How does a nanobody grip a surface where greasy and charged side chains sit side by side? On this DUF1934 family protein from Lactococcus, the site is mostly strands, mixing isoleucines, leucines and tyrosines with acidic and basic residues. A binder must cover the nonpolar patches without burying unpartnered charges. All structures and binding outcomes here are computed predictions, not measurements.

Target: MIKITIHNDIRIGTDKDSIHDVFFGEKKENSGKIILLYHNAADEKVLLKCDNKEVSMTRYTKPPTTMRFCTDKKTSFHYEGLGALSVLTKKLVINDKNNEVFLTYQLIQNTLKIGDYRMHVFWQEV

Starting nanobody, the first lead: EVQLVESGGGLVQTGDSLRLSCAASGSAVGFGIMAWFRQAPGKQRELVARVDVQGTTYYADFAKVRFTISRDTAKQTVYLQMSSLRPEDTAVYYCAVDGPNSQYWGQGTQVTVSS

Predicted structure:
């Protein structure tokens, strides 16, 4: 069983906040990729994948929603009926030896920056 | 911690209108996408309506004509105006906000529509 700690620092305009969550799940390694499988606060299954240059987080909503984080290109995701949200990943550090991932990114809808995000994911055997 | 507090539920008669409110804690919560969901007894929770920071809305088919979602971004508040209520609208209505780790939910507010 894996304890997964996720911390976010969020800035939208001049407003700042932090969100700290702890989840429990499983870790799998497959062909050099790390896969975390857990249920979030909404009891949604989440698949968080880390490889050499990319982190993806799939929430099993209906339909599933996937956010991809990679520094070499802008990515996007959708909510049904709403426009695409663009993810501009500024920094991505995957530190497998210390069981952690650091991300900084901006979320953009059309040309409007929604906010700035700093995410730290840490996991440990329990 | 993200907290959401719904209000405005109650017992009403068929044909009545009701306005639900939801206040979110914190000023920079999530991705700026807020929603209403509902759950009737013995059924799965279902999306009613969603609104983004630009005011773009999405409605489930059952809600398109009779319900209106709106938001006040200055107060971190989302509303659901319900009109022409029917007994099948009886449910617990939940406010939700999407964030980077999870979707976060309030405790819900009961809406009961009698014949």
């Amino acid at each position: 069983m894996i304890k997964i700690t996720i911390h976010n620092d969020i800035r939208i305009g001049t407003d700042k906040d932090s969100i700290h969550d702890v989840f429990f799940g499983e870790k799998k390694e497959n062909s050099g990729k790390i896969i975390l499988l857990y249920h979030n606060a909404a009891d949604e299954k989440v698949l968080l994948k880390c490889d050499n240059k990319e982190v993806s987080m799939t929430r099993y909503t209906k339909p599933p929603t996937t956010m991809r984080f990679c520094t070499d290109k802008k990515t996007s995701f959708h909510y049904e009926g709403l426009g695409a949200l663009s993810v501009l990943t500024k920094k991505l550090v995957i530190n497998d030896k210390n069981n952690e991932v650091f991300l900084t990114y901006q979320l953009i809808q059309n040309t409007l920056k929604i906010g700035d995000y700093r995410m730290h994911v840490f996991w440990q055997e329990v | 911690e993200v907290q959401l507090v719904e209000s405005g539920g109650g017992l009403v008669q068929t044909g009545d209108s009701l306005r639900l409110s939801c206040a979110a804690s914190g000023s920079a919560v999530g991705f700026g996408i807020m929603a209403w969901f509902r759950q009737a007894p013995g059924k799965q929770r279902e999306l009613v309506a969603r609104v983004d920071v630009q005011g773009t809305t999405y409605y489930a088919d059952f809600a398109k004509v009779r319900f209106t979602i709106s938001r006040d971004t200055a107060k971190q508040t989302v509303y659901l105006q319900m009109s022409s209520l029917r007994p099948e609208d009886t449910a617990v209505y939940y406010c939700a906000v999407d964030g980077p780790n999870s979707q976060y939910w309030g405790q819900g507010t009961q809406v009961t529509v009698s014949s």

Numbering runs sequentially along each chain rather than by an antibody scheme. Mutations are always in the binder.

## Design 1

Do F31->M, T56->F and D98->N hurt predicted binding? Yes, it weakens. In CDR1, F31 lies against the target's M67, F77, L107 and Y117, and methionine keeps only L107 while adding Y79. In CDR3, neutral N98 loses the salt bridge to the target's R59. F56 hardly reaches the target. Either loss could contribute.

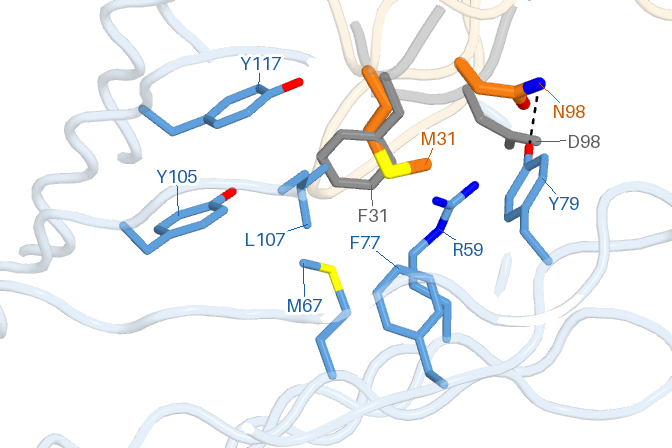
F31->M and D98->N near the target's R59, M67 and Y79, with old side chains gray, new ones orange and target residues blue. Dashes in these pictures mark polar contacts in a single prediction; the text follows the consensus of the predictions, so the two can differ.

## Design 2

Judge the N101->Q variant: does predicted binding drop? No, it holds steady. The longer CDR3 amide loses a hydrogen bond to the target's I6 backbone but keeps those to N8 and D21, which probably explains the tolerance.

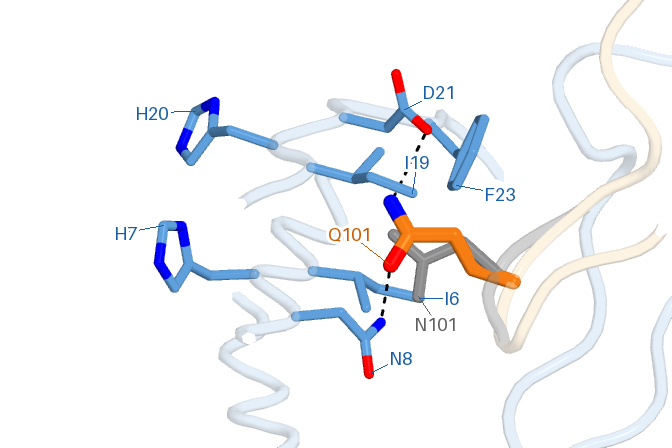
N101->Q beside the target's I6, N8 and D21.

## Design 3

Is the variant with G26->S, F31->W and T57->N predicted to bind more tightly than the current lead? No, about as tightly. Tryptophan keeps phenylalanine's nonpolar partners and adds a hydrogen bond to the target's Y105, but the binder's G30 loses one to the target's Y117. S26 meets the target's D17, and N57 makes no lasting contact. Gains and losses may cancel.

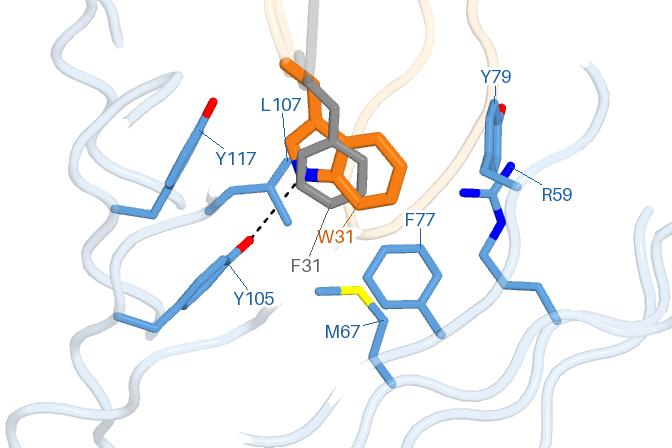
F31->W among the target's M67, F77, Y105 and Y117.

## Design 4

Do A28->Y, D98->I and P100->E hurt predicted binding? Yes, severely, and the model cannot place the binder reliably. In the lead, A28 nestles against the target's I12, D15 and K16, D98 pairs with its R59, and P100 rests on its N8 and I10. Added bulk, a lost salt bridge and a buried charge are all plausible causes.

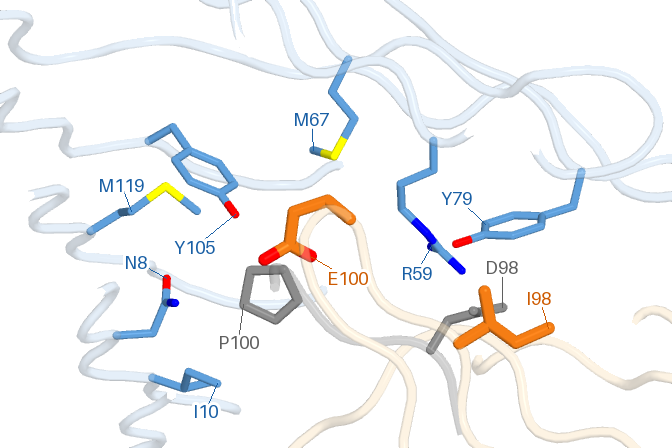
P100->E and D98->I laid onto the earlier pose, near the target's N8, I10 and R59.

## Design 5

Judge A28->S, N101->F and Q103->D together: does predicted binding drop? Yes, sharply, and the binder docks differently. Phenylalanine cannot make N101's side-chain hydrogen bonds to the target's N8 and D21, and lies instead on M57, R59 and M67. S28 and D103 only graze the target. Losing the polar anchor is a possible cause, though not an isolated one.

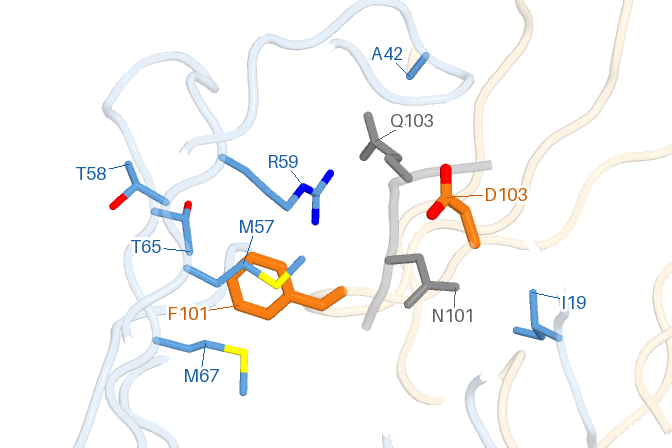
N101->F and Q103->D with the target's I19, M57, R59 and M67.

## Design 6

Is the V53->F variant expected to bind more tightly than the current lead? No, about the same. This CDR2 position trades the target's I114 for I12 and L112, apparently one nonpolar contact for another of similar worth.

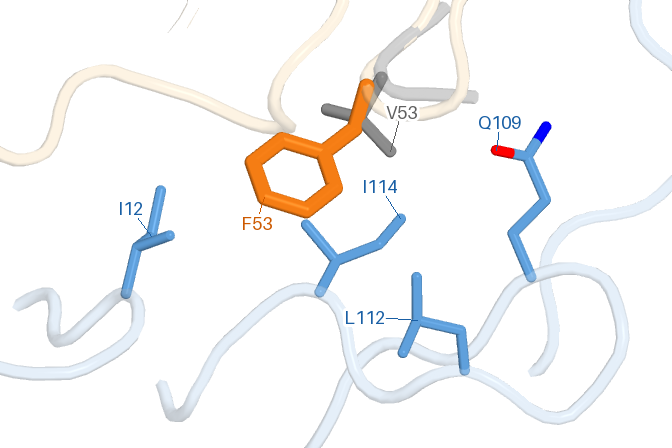
V53->F near the target's I12, L112 and I114.

## Design 7

Do A28->K, G30->L and S102->K hurt modelled binding? Yes, it falls. K102 gains a salt bridge to the target's D21 but gives up serine's hydrogen bonds to the backbone of A41 and A42. K28 keeps only the target's D15, and L30 meets its I19 while losing the bond to Y117. The new charge pair seems not to repay these losses.

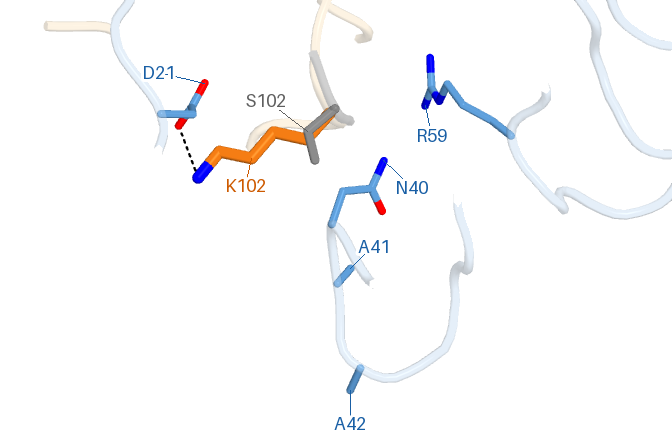
S102->K beside the target's D21, A41 and A42.

## Design 8

Judge T56->N: does computed binding drop? No, it stays level. Threonine in CDR2 leans on the target's L82, while asparagine only brushes it, suggesting that this contact matters little.

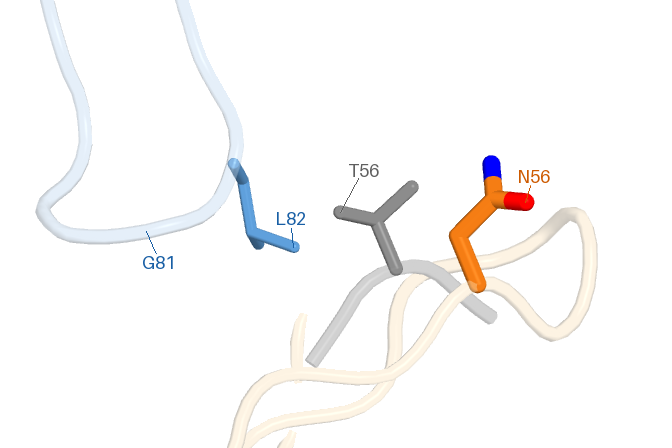
T56->N next to the target's G81 and L82.

## Design 9

Is the Y104->F variant predicted to bind more tightly than the current lead? No, just as tightly. Without its hydroxyl, this CDR3 ring loses a hydrogen bond to the target's D21. It also leaves A41 but stays on I19. The hydroxyl appears dispensable in this pose.

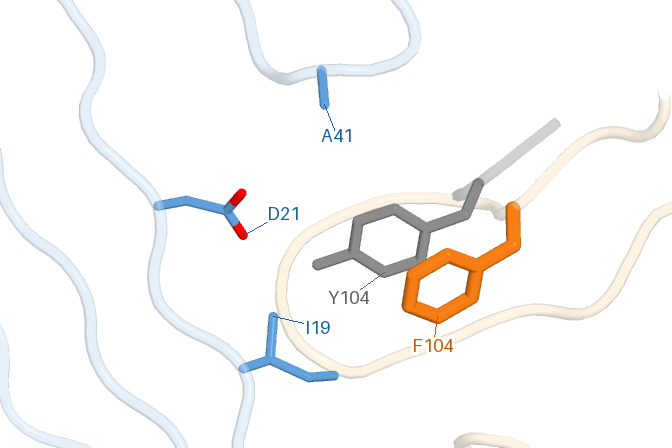
Y104->F with the target's I19, D21 and A41.

## Design 10

Do Y58->K, D98->S and P100->N hurt predicted binding? Yes, greatly, and no trustworthy complex emerges. The mutations remove a tyrosine that hydrogen-bonds to the target's E80, the acid paired with its R59, and a proline that likely stiffens CDR3. Their effects cannot be separated.

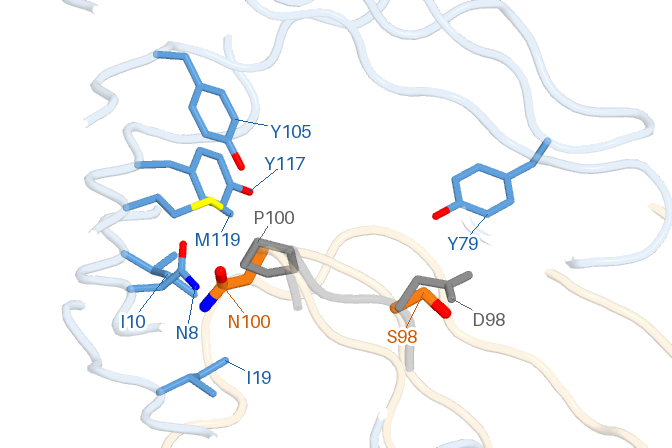
P100->N and D98->S laid onto the earlier pose, near the target's N8, I10 and Y79.

## Design 11

Judge R50->K: does predicted binding drop? No, it climbs, and this becomes the current lead. Arginine in CDR2 lies on the target's Y79 and L82. The slimmer lysine keeps L82 and hydrogen-bonds to the backbone of E80. Arginine makes that bond too in designs 3 and 8, however, so the contacts do not fully explain the gain.

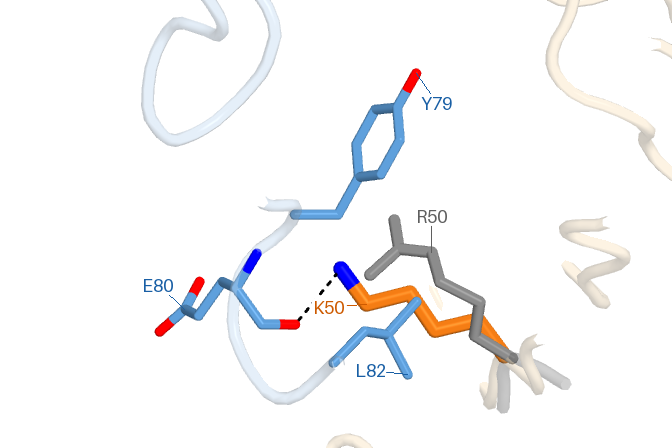
R50->K beside the target's Y79, E80 and L82.

## Design 12

Is the variant with D52->S, V53->N and Q54->D expected to bind more tightly than the current lead? No, far less tightly. S52 preserves aspartate's contacts with the target's L82 and Q109. But polar N53 loses valine's hold on the target's L112 and I114, and the shorter D54 slips off Q109. Loosened CDR2 packing is a likely explanation.

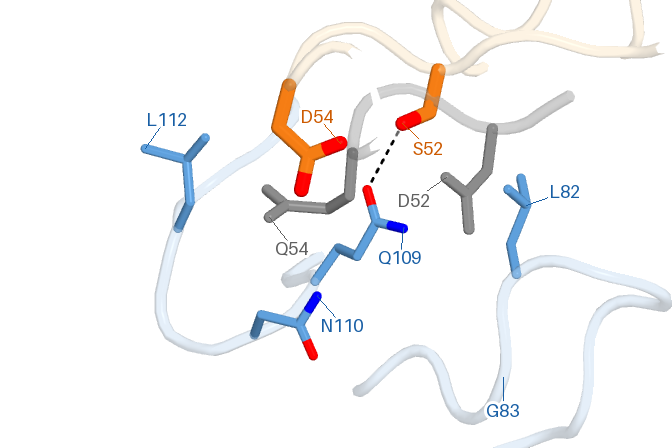
D52->S and Q54->D near the target's L82, Q109 and L112.

## Design 13

Do S27->A, F31->T and G99->K hurt predicted binding? No, it improves, and all three join K50 in the current lead. The pose shifts. Position 31 leaves the target's patch around M67 and F77 for I10, I12, D15 and D17, with threonine hydrogen-bonding to D17. K99 forms a salt bridge with that same acid, and both it and A27 touch the target's I19. The binder's A28 backbone also bonds to D17, so surrounding this acid may drive the gain.

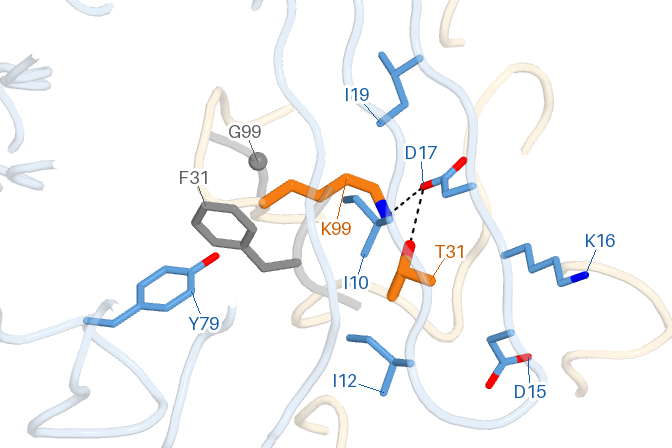
F31->T and G99->K, with the old binder laid onto the new pose, near the target's I10, I12, D17 and I19.

## Design 14

Judge A27->S: does modelled binding drop? No, it is essentially unchanged, and the lead keeps alanine. Serine exchanges contact with the target's I19 for a hydrogen bond to D17. This reversal suggests that the previous gain comes from T31, K99 or both.

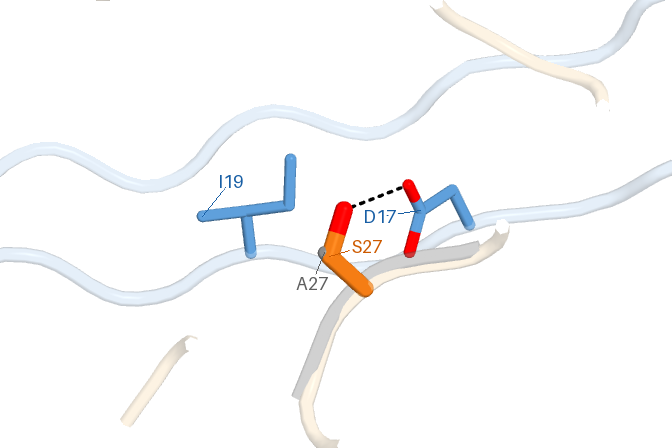
A27->S with the target's D17 and I19.

## Design 15

Is the T31->L variant predicted to bind more tightly than the current lead? No, less tightly. Leucine has no hydroxyl to offer the target's D17 and moves to its L82 as the pose shifts. The binder's A28 also loses D17. A small polar side chain seems to suit this arrangement, although aromatics fit the earlier one.

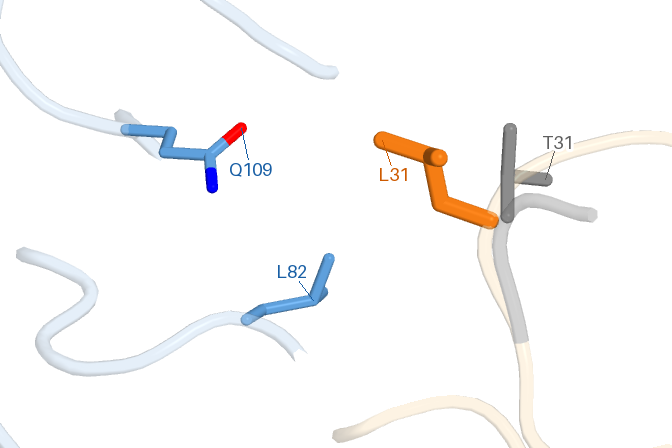
T31->L, with the old binder laid onto the new pose, near the target's L82 and Q109.

## Design 16

Does A28->I hurt computed binding? Yes, it declines. Alanine sits against the target's D17 and bonds to it through the backbone, whereas isoleucine scarcely touches it. The branched side chain probably keeps CDR1 from approaching closely.

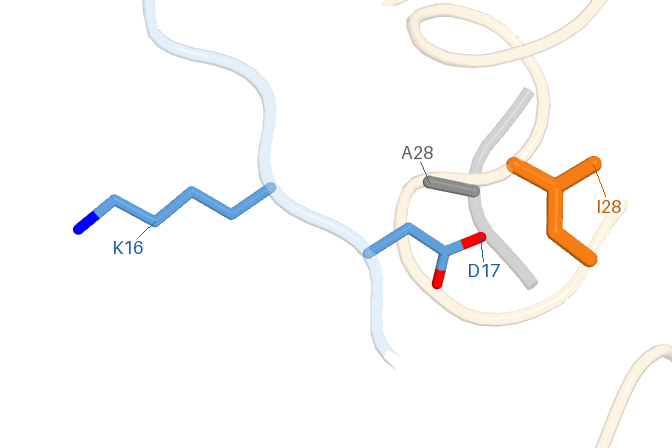
A28->I beside the target's K16 and D17.

## Design 17

Judge G26->V: does predicted binding drop? Yes, it falls. Neither residue makes much contact, yet the binder's A27 loses the target's I19, and its A28 loses D17. Valine may restrict a backbone shape that glycine allows.

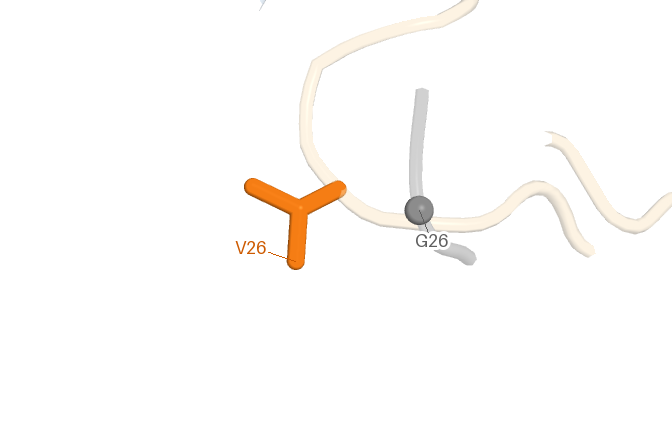
G26->V, with the old binder laid onto the new pose and no target residue close enough to draw.

## What this target wants

The best overall is design 13, carrying S27->A, F31->T, R50->K and G99->K, with far better predicted binding than the start.

Its sequence: EVQLVESGGGLVQTGDSLRLSCAASGAAVGTGIMAWFRQAPGKQRELVAKVDVQGTTYYADFAKVRFTISRDTAKQTVYLQMSSLRPEDTAVYYCAVDKPNSQYWGQGTQVTVSS

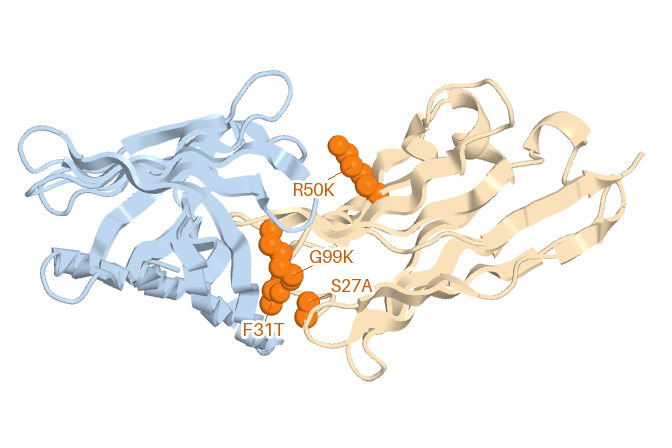
The whole final complex, target pale blue and binder pale orange, with side chains that differ from the start as orange spheres.

The predictions favor surrounding the target's D17 with a small hydroxyl side chain at binder position 31, a positive charge at 99 and the backbone of a compact residue at 28. In CDR3, they favor keeping D98 opposite the target's R59, P100 on its M67 and Y117, an amide at 101 near its N8 and D21, and serine at 102 against its A41 backbone. That evidence is less direct, since the losses there come from combined mutations. In CDR2, they favor lysine at 50 and a nonpolar residue at 53.

Positions 27, 56 and 104 tolerate conservative swaps. The predictions argue against branched, greasy residues at 26, 28 and 31 in the final pose, and against stripping out CDR3's polar anchors or CDR2's packing.